The target is a DUF3617 family protein from Sphingosinicella.

Target sequence: MLVTILAAAVLPAGAHAAGKSLWTTTGAIVSVNGPGVDAATKKLLISTPINHSVCAIKAPGDSEVKAAIGAAFGTCKYSRFTVRLGRVEAAAKCTGGSYGDASIAFVGTYNGTFYKGSNTSVFKTKTGDMTVRSNVNGRITGTC

Starting minibinder sequence: MEEIELKVKADKDVSITLILKEDGIVEMVIEDDEYVLKIPQGYFGPGASKKEPEKVLKKKLKILKKKYEKLKKEQ

Predicted starting complex, target first:
Amino acid sequence: MLVTILAAAVLPAGAHAAGKSLWTTTGAIVSVNGPGVDAATKKLLISTPINHSVCAIKAPGDSEVKAAIGAAFGTCKYSRFTVRLGRVEAAAKCTGGSYGDASIAFVGTYNGTFYKGSNTSVFKTKTGDMTVRSNVNGRITGTC
Amino acid sequence: MEEIELKVKADKDVSITLILKEDGIVEMVIEDDEYVLKIPQGYFGPGASKKEPEKVLKKKLKILKKKYEKLKKEQ
């Protein structure tokens, strides 16, 4: 089941609010691995499409792709962030995001209004790490 | 926007919660004694009726619970 949410009405194209873009991420979880995670939970997660939107606020000094990643994953402290010839590689520890607290590793492409790539998220649990791998696409779908 | 939190027990030790946060993000939380796992599962933008999100989330939660129970039986 997909939940479709209508984006807010936004200003005309020439009058953007500085640093605020509505990013919509779609995709799929391709694997969930971890000790103690039961099969039903894994199958439920894999069978549930990724589809969410977040208002990304660009902090001074940050690139737009950093703002987009931050919108998806929360407040991130990067150990690696490279954008070169449209390729993005990022590794970070993130808190407070839609996925909760996690370490992430993202590899993909970015062209200003769109990203596509693979993400690995690692969540700590009492019994060890849970690793979630996903393929995601993100795009600007509005302003906020 | 008004926050909504709806929770069900899917198994003795497993619960599923759907949360509509103030910023419009819908979050699915699967938890047991060992974990809490949060997955974004939707978005309600400004202008959505408050009653409509609650109806949608109740239906989605019921579907998620049934799906989990079915998958559990298939183990």

All structures and effects on binding here are computed predictions, not measurements.

## Step 1

Would the binder's Y43V/Q75K variant bind less well than the starting design?

Prediction: Yes, less well. Binder Tyr43, on strand 4, rests against target Leu22 and Ser53, while the binder's terminal Gln75 meets target Ala39. The variant cannot be placed reliably; losing the aromatic ring may hurt, but either mutation could be responsible.

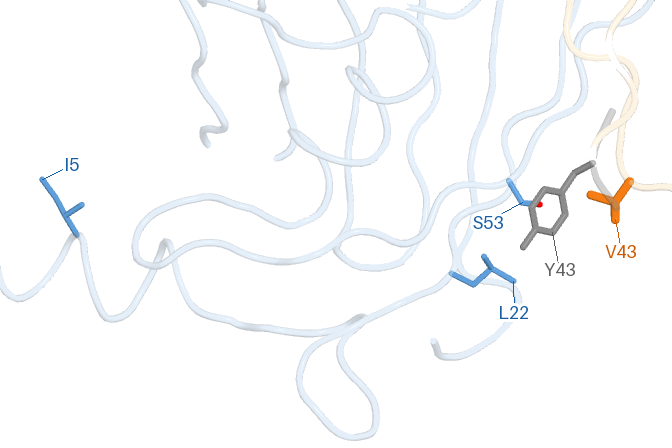
Y43V near target Ile5, Leu22 and Ser53, with the old side chain gray, the new one orange and target residues blue. Throughout, dashed lines are the polar contacts of just the one model drawn; the discussion ignores those that don't recur across predictions.

## Step 2

Where does Y35V/Y43F belong: stronger binder, weaker binder, or no change?

Prediction: A far weaker binder. In a binder loop, Tyr35 lies against target Gly36, Val37, Thr125 and Met130. Valine probably cannot span that patch, and phenylalanine removes the hydroxyl at binder position 43. No dependable complex emerges to show which matters.

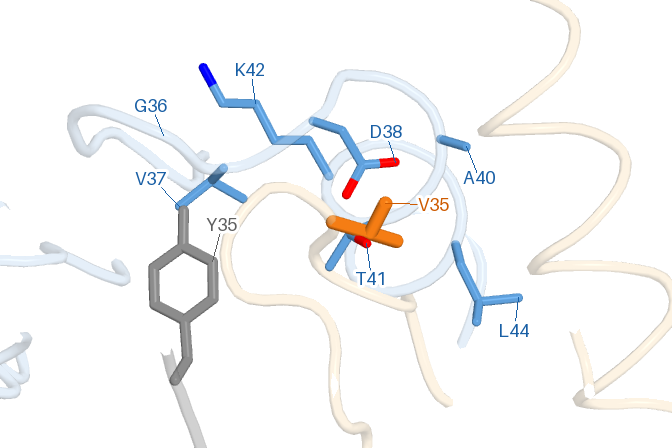
Y35V overlaid on the earlier complex, near target Gly36, Val37 and Thr41.

## Step 3

Does K60M make this a better binder?

Prediction: No, it is about the same. Lys60, on the binder's helix, touches target Val3, whereas methionine finds no lasting partner. That contact appears dispensable, and the starting design remains the incumbent.

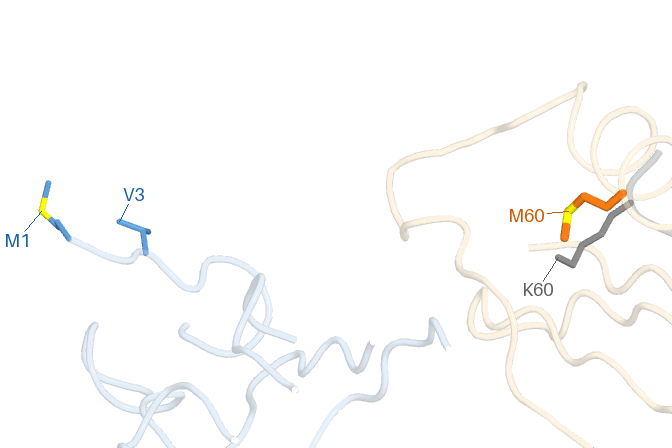
K60M near target Met1 and Val3.

## Step 4

Would E27L/Y43V/Y68L bind better or worse than the incumbent?

Prediction: Far worse. Tyr68, on the binder's helix, hydrogen-bonds to target Asp38 and covers Ala40, Thr41 and Leu44; leucine cannot supply that bond. The binder also loses the Tyr43 ring and strand 3's Glu27, which grazes target Gly97 and Ser98. The variant's placement is uncertain, and these losses cannot be separated.

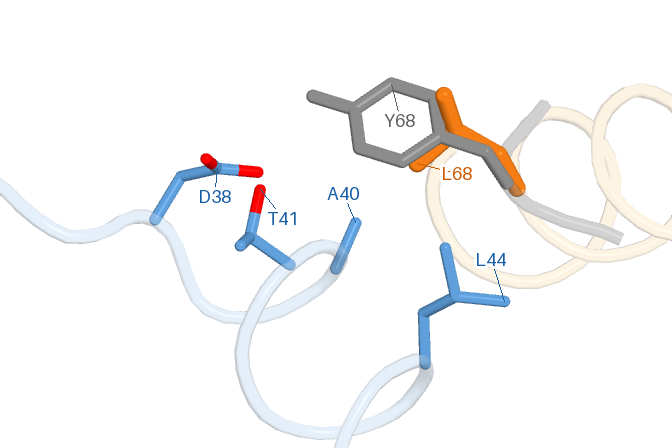
Y68L overlaid on the earlier complex, near target Asp38, Ala40, Thr41 and Leu44.

## Step 5

With F44W/K67N, is binding tightened or loosened?

Prediction: Greatly loosened, by the look of it. Binder loop residue Phe44 meets target Val3 and Ile5, while the binder's helical Lys67 lies along target Leu44 and hydrogen-bonds to Ser47. Tryptophan may be too bulky, or asparagine a poor partner for leucine, but no reliable complex supports either explanation.

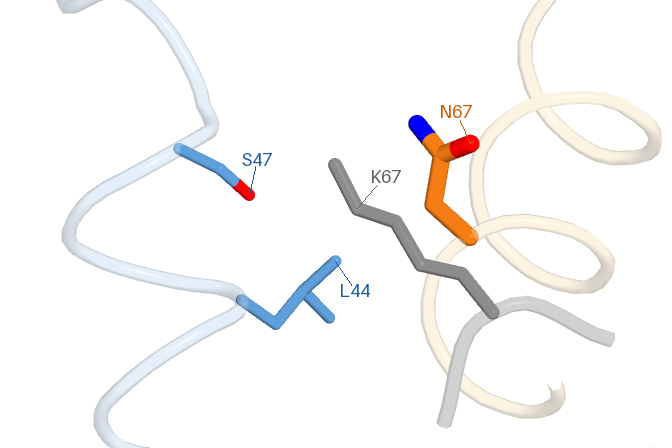
K67N beside target Leu44 and Ser47.

## Step 6

Would G45Y/K60M/K67T bind less well than the incumbent?

Prediction: Yes, less well. Binder loop residue Gly45 only brushes target Ile5; tyrosine instead reaches target Pro12 and Ala15, and the binder shifts. Binder Thr67 keeps target Leu44 but loses the Ser47 bond, and binder Met60 has no steady partner. Since K60M alone changes little, suspicion falls on the other mutations.

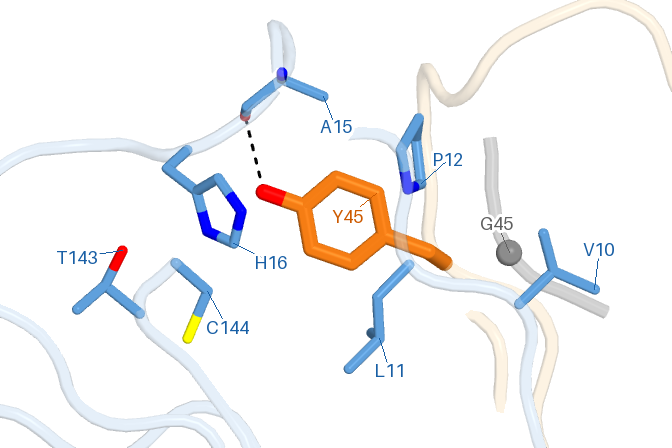
G45Y near target Pro12 and Ala15.

## Step 7

Is E34N best classed as stronger, weaker or unchanged in binding?

Prediction: Stronger, making it the new incumbent. Binder loop residue Glu34 simply leans on target Thr127. Asparagine keeps that contact and hydrogen-bonds to target Thr125 and Thr127 and to the backbone of Lys126 and Thr127. Its amide can donate as well as accept hydrogen bonds, which probably outweighs the packing lost by binder Tyr35 and Pro40.

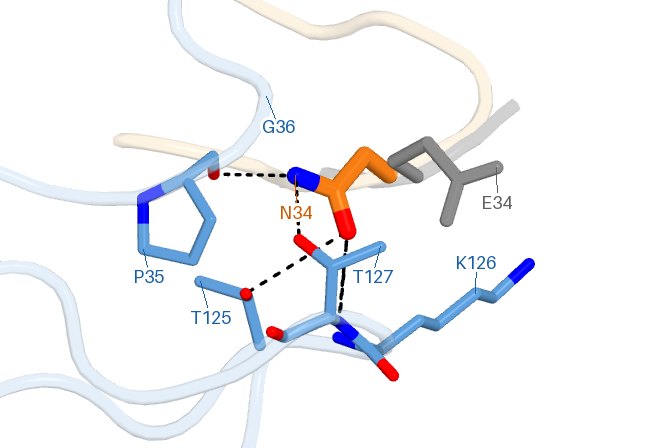
E34N beside target Thr125, Lys126 and Thr127.

## Step 8

Does V36Y/P40E/K67W improve the binder?

Prediction: No, it makes it far worse. On binder strand 4, Val36 has no steady partner and Pro40 sits against target His52. Glutamate puts a charge at that contact, while tryptophan replaces the binder lysine bonded to target Ser47. Charge or bulk could be at fault, but the variant has no trustworthy placement.

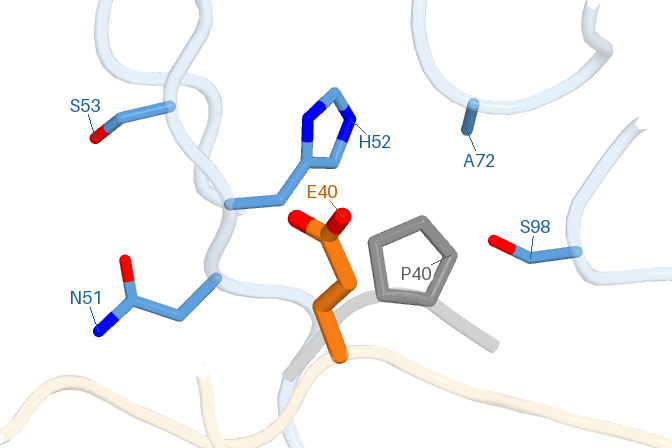
P40E near target Asn51, His52 and Ser98.

## Step 9

Would N34E/Y35K/P40Y bind better or worse than the incumbent?

Prediction: Far worse. The binder gives up Asn34, with its hydrogen bonds, and Tyr35, which contacts target Val37, Thr125 and Met130 and bonds to Thr41. A large ring also replaces binder Pro40 beside target His52. No convincing complex forms in the model, plausibly because several contacts are disturbed together.

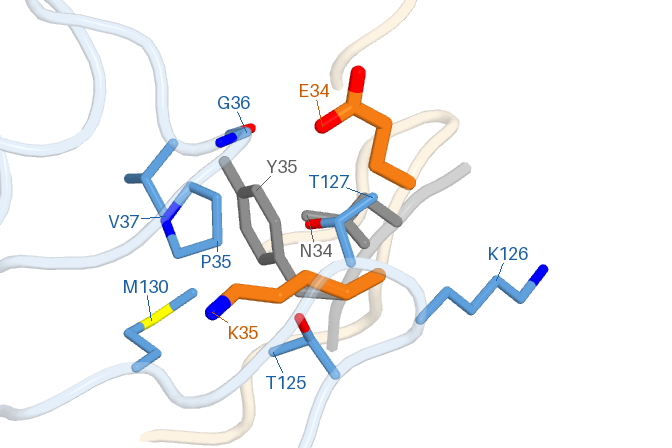
N34E/Y35K overlaid on the earlier complex, near target Val37, Thr125, Thr127 and Met130.

## Step 10

Does Q41R/Y43F tighten or loosen binding?

Prediction: It seems to loosen it. On binder strand 4, Gln41 hydrogen-bonds to the backbone of target Pro49, and binder Tyr43 meets target Leu22 and Ser53. Neither replacement holds a steady contact, and the binder moves. Every variant lacking Tyr43 has fared worse, though always with other mutations present.

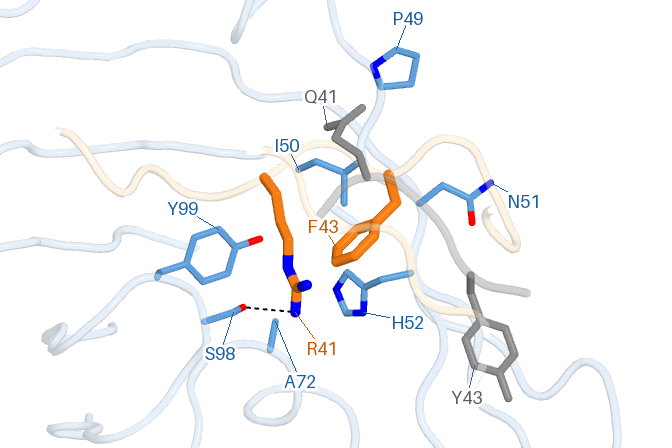
Q41R/Y43F near target Pro49, Asn51 and His52, with the old binder overlaid on the new arrangement.

## Step 11

Would I30V/D32N/K67R bind less well than the incumbent?

Prediction: No, it would bind better, and all three mutations are kept. Binder loop residue Asp32 sits near target Asp38, so neutral asparagine, which skims target Gly36, plausibly relieves charge repulsion. On binder strand 3, Val30 touches target Leu45 more lightly than isoleucine does, and binder Arg67 keeps target Leu44 without bonding to Ser47. Elsewhere, binder Pro40 gains a backbone hydrogen bond with target Asn51, and binder Ile39 reaches target Ile29. No single mutation can take the credit.

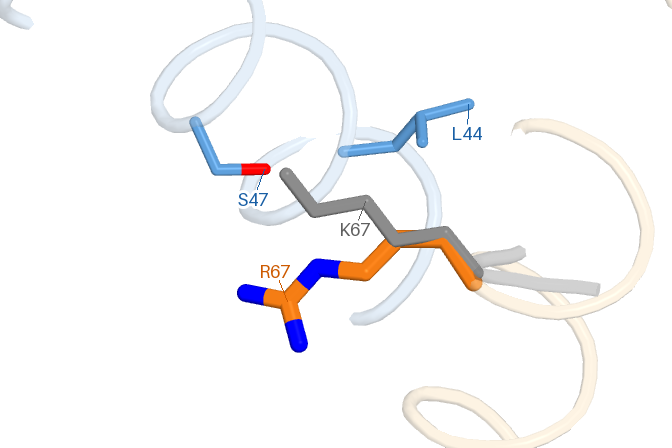
K67R beside target Leu44 and Ser47.

## Step 12

Which bin fits G42R/R67E: stronger binder, weaker binder, or no change?

Prediction: Weaker binder. Arg42, on binder strand 4, retains glycine's backbone bond with target Asn51, and binder Glu67 still meets target Leu44, so the direct contacts explain little. The cost may be indirect: binder Asp11 now approaches the like-charged target Asp38, and binder Tyr43 leaves target Leu22.

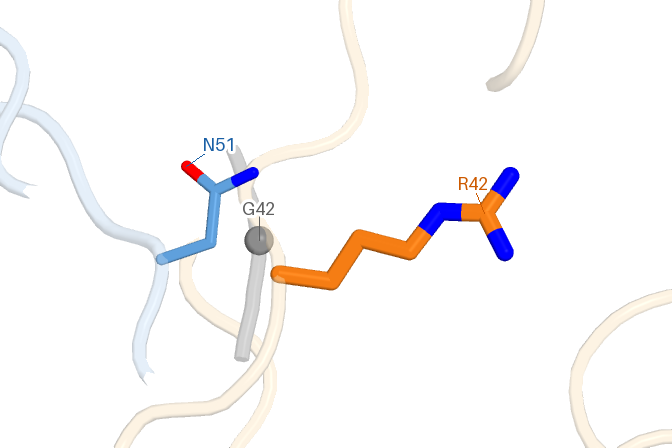
G42R beside target Asn51.

## Step 13

Does R67H/Y68N make this a better binder?

Prediction: No, a far worse one. Both binder helix residues cover target Leu44, and Tyr68 also touches target Ala40 and bonds to Asp38. Shorter side chains probably leave this surface exposed, although the variant cannot be positioned with confidence.

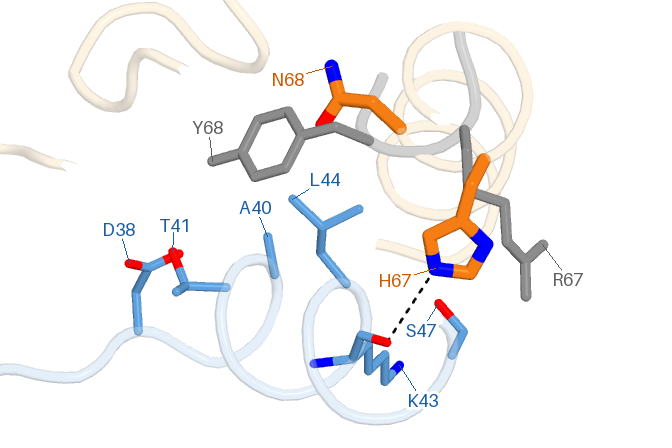
R67H/Y68N near target Asp38, Ala40 and Leu44.

## Step 14

Would G45K bind better or worse than the incumbent?

Prediction: Worse. Neither residue at this binder loop position holds on to the target, so contacts do not explain the result. The loop may need glycine's backbone freedom, which would also fit the decline of the variant carrying G45Y.

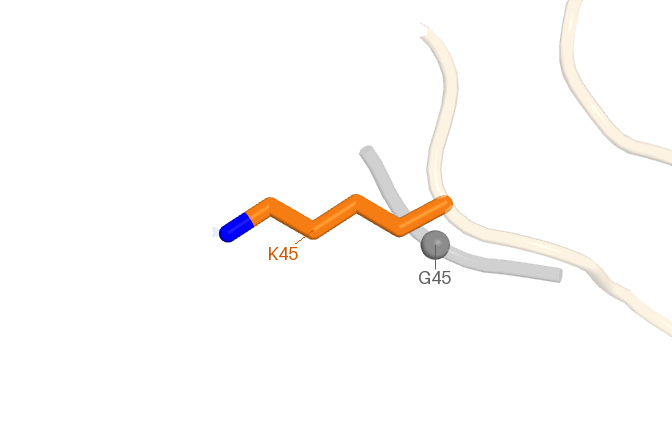
G45K, with no target residue close enough to draw.

## Step 15

With V30I/N34E/R67K, is binding tightened or loosened?

Prediction: Loosened, apparently. Binder Ile30 settles against target Thr41 and Leu45, and binder Lys67 bonds to target Ser47 again. However, binder Glu34 loses asparagine's hydrogen bonds to target Pro35, Lys126 and Thr127. The binder shifts, and its Asp33 and Pro40 lose backbone bonds too. Together with step 7, this suggests that binder Asn34 matters more than the restored contacts.

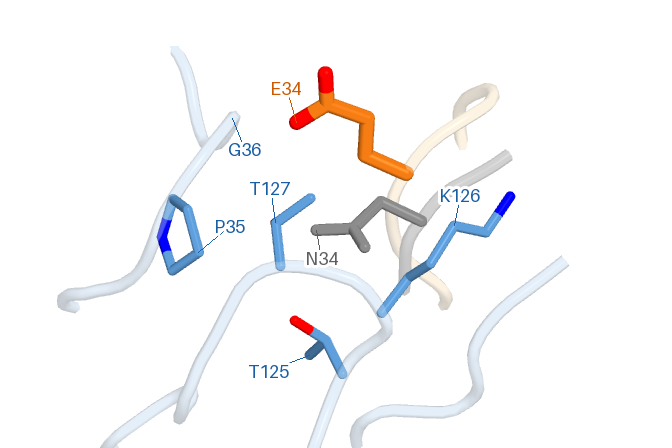
N34E near target Pro35, Lys126 and Thr127.

## Step 16

Would I39T/Q41V bind less well than the incumbent?

Prediction: No, it would bind better, and the pair is carried forward. On binder strand 4, Thr39 only grazes target Ile29, Leu45 and Ile50, which isoleucine contacts fully. Binder Val41 loses the bond to target Pro49 but keeps the Thr48 contact and Asn51 backbone pairing. Binder Ile16 and Met28 now reach target Leu44 and Leu45, respectively. Smaller, strand-favoring side chains may let the surfaces settle closer, though neither mutation is tested alone.

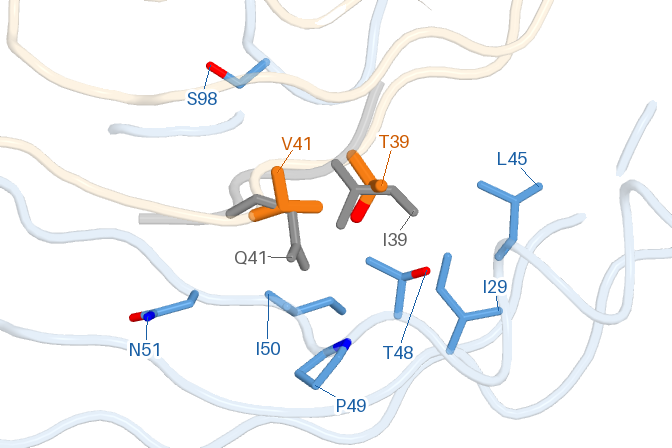
I39T/Q41V near target Ile29, Leu45, Thr48 and Asn51.

## Step 17

Where does R67K/K72M belong: stronger binder, weaker binder, or no change?

Prediction: No appreciable change, so the incumbent stays. Binder Lys67 recovers hydrogen bonds to target Ser47, and Met72, further along the binder's helix, touches target Ala40 as lysine does. The recovered bonds seem to add little.

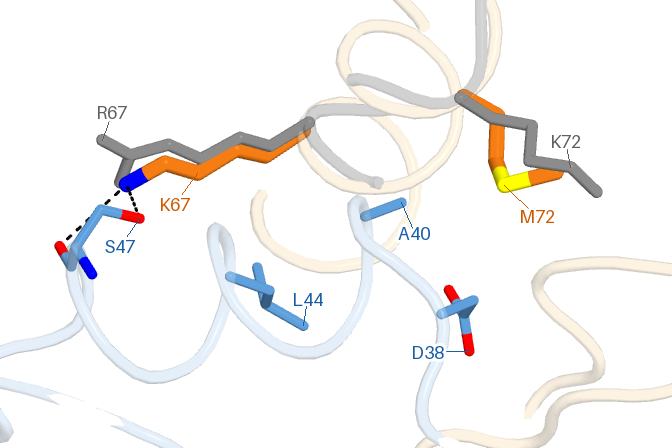
R67K/K72M near target Ala40, Leu44 and Ser47.

## Step 18

Does R67T/K72I improve the binder?

Prediction: No, it is much the same, and is not kept. Binder Thr67 and Ile72 preserve the contacts with target Leu44 and Ala40, while contacts elsewhere are both gained and lost. Both positions appear to tolerate several side chains.

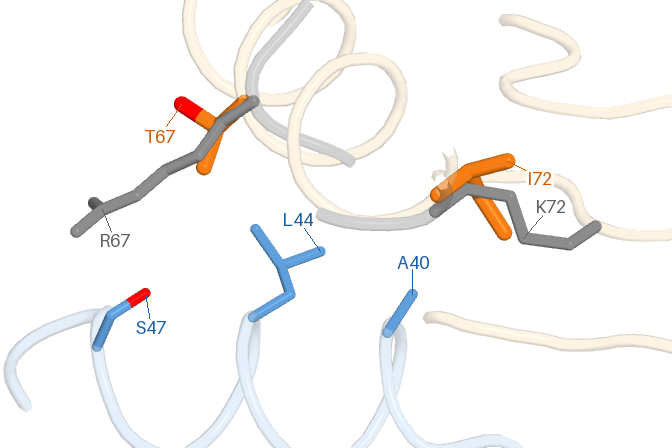
R67T/K72I near target Ala40, Leu44 and Ser47.

## Step 19

Would Y68V/L71V bind better or worse than the incumbent?

Prediction: Worse. On the binder's helix, Val68 keeps target Leu44 but loses Ala40, Thr41 and the Asp38 hydrogen bond. Binder Val71 still meets target Ala40 and Lys43 but trades Leu44 for Ala39. Valines probably cover the target helix less fully, and they suit a helical backbone poorly.

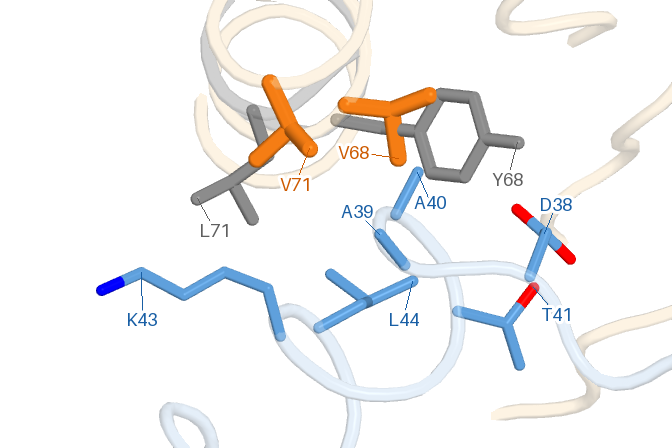
Y68V/L71V near target Asp38, Ala40, Lys43 and Leu44.

## What does this target want from a binder?

The best design comes from step 16 and carries I30V/D32N/E34N/I39T/Q41V/K67R. It is predicted to bind far better than the starting design, with a confidently modelled interface.

Final sequence: MEEIELKVKADKDVSITLILKEDGIVEMVVENDNYVLKTPVGYFGPGASKKEPEKVLKKKLKILKKRYEKLKKEQ

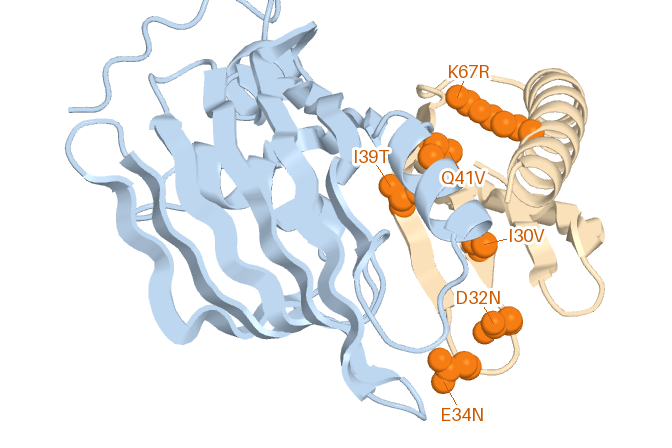
The final complex, with the target pale blue, the binder pale orange and side chains that differ from the start as orange spheres.

The predictions favor a binder loop with a neutral amide at position 34, hydrogen-bonding around target Thr127; this is the only gain traced to a single mutation. Beside it, binder Tyr35 covers target Val37 and Met130, and an uncharged residue 32 may avoid repelling target Asp38.

They also favor a strand whose residues 40 to 42 pair with the backbone of target Asn51, with compact binder Thr39 and Val41, and with binder Pro40 and Tyr43 against target His52. On the binder's helix, the large Tyr68 and Leu71 cover target Ala40 and Leu44, the tyrosine also bonding to target Asp38. Binder positions 60, 67 and 72 allow some variety.

The changes to avoid in the binder are returning to glutamate at 34 and replacing Gly45. Variants that replace Tyr35, Pro40, Tyr43 or Tyr68 are also consistently predicted to bind less well, though that evidence comes only from combined mutations.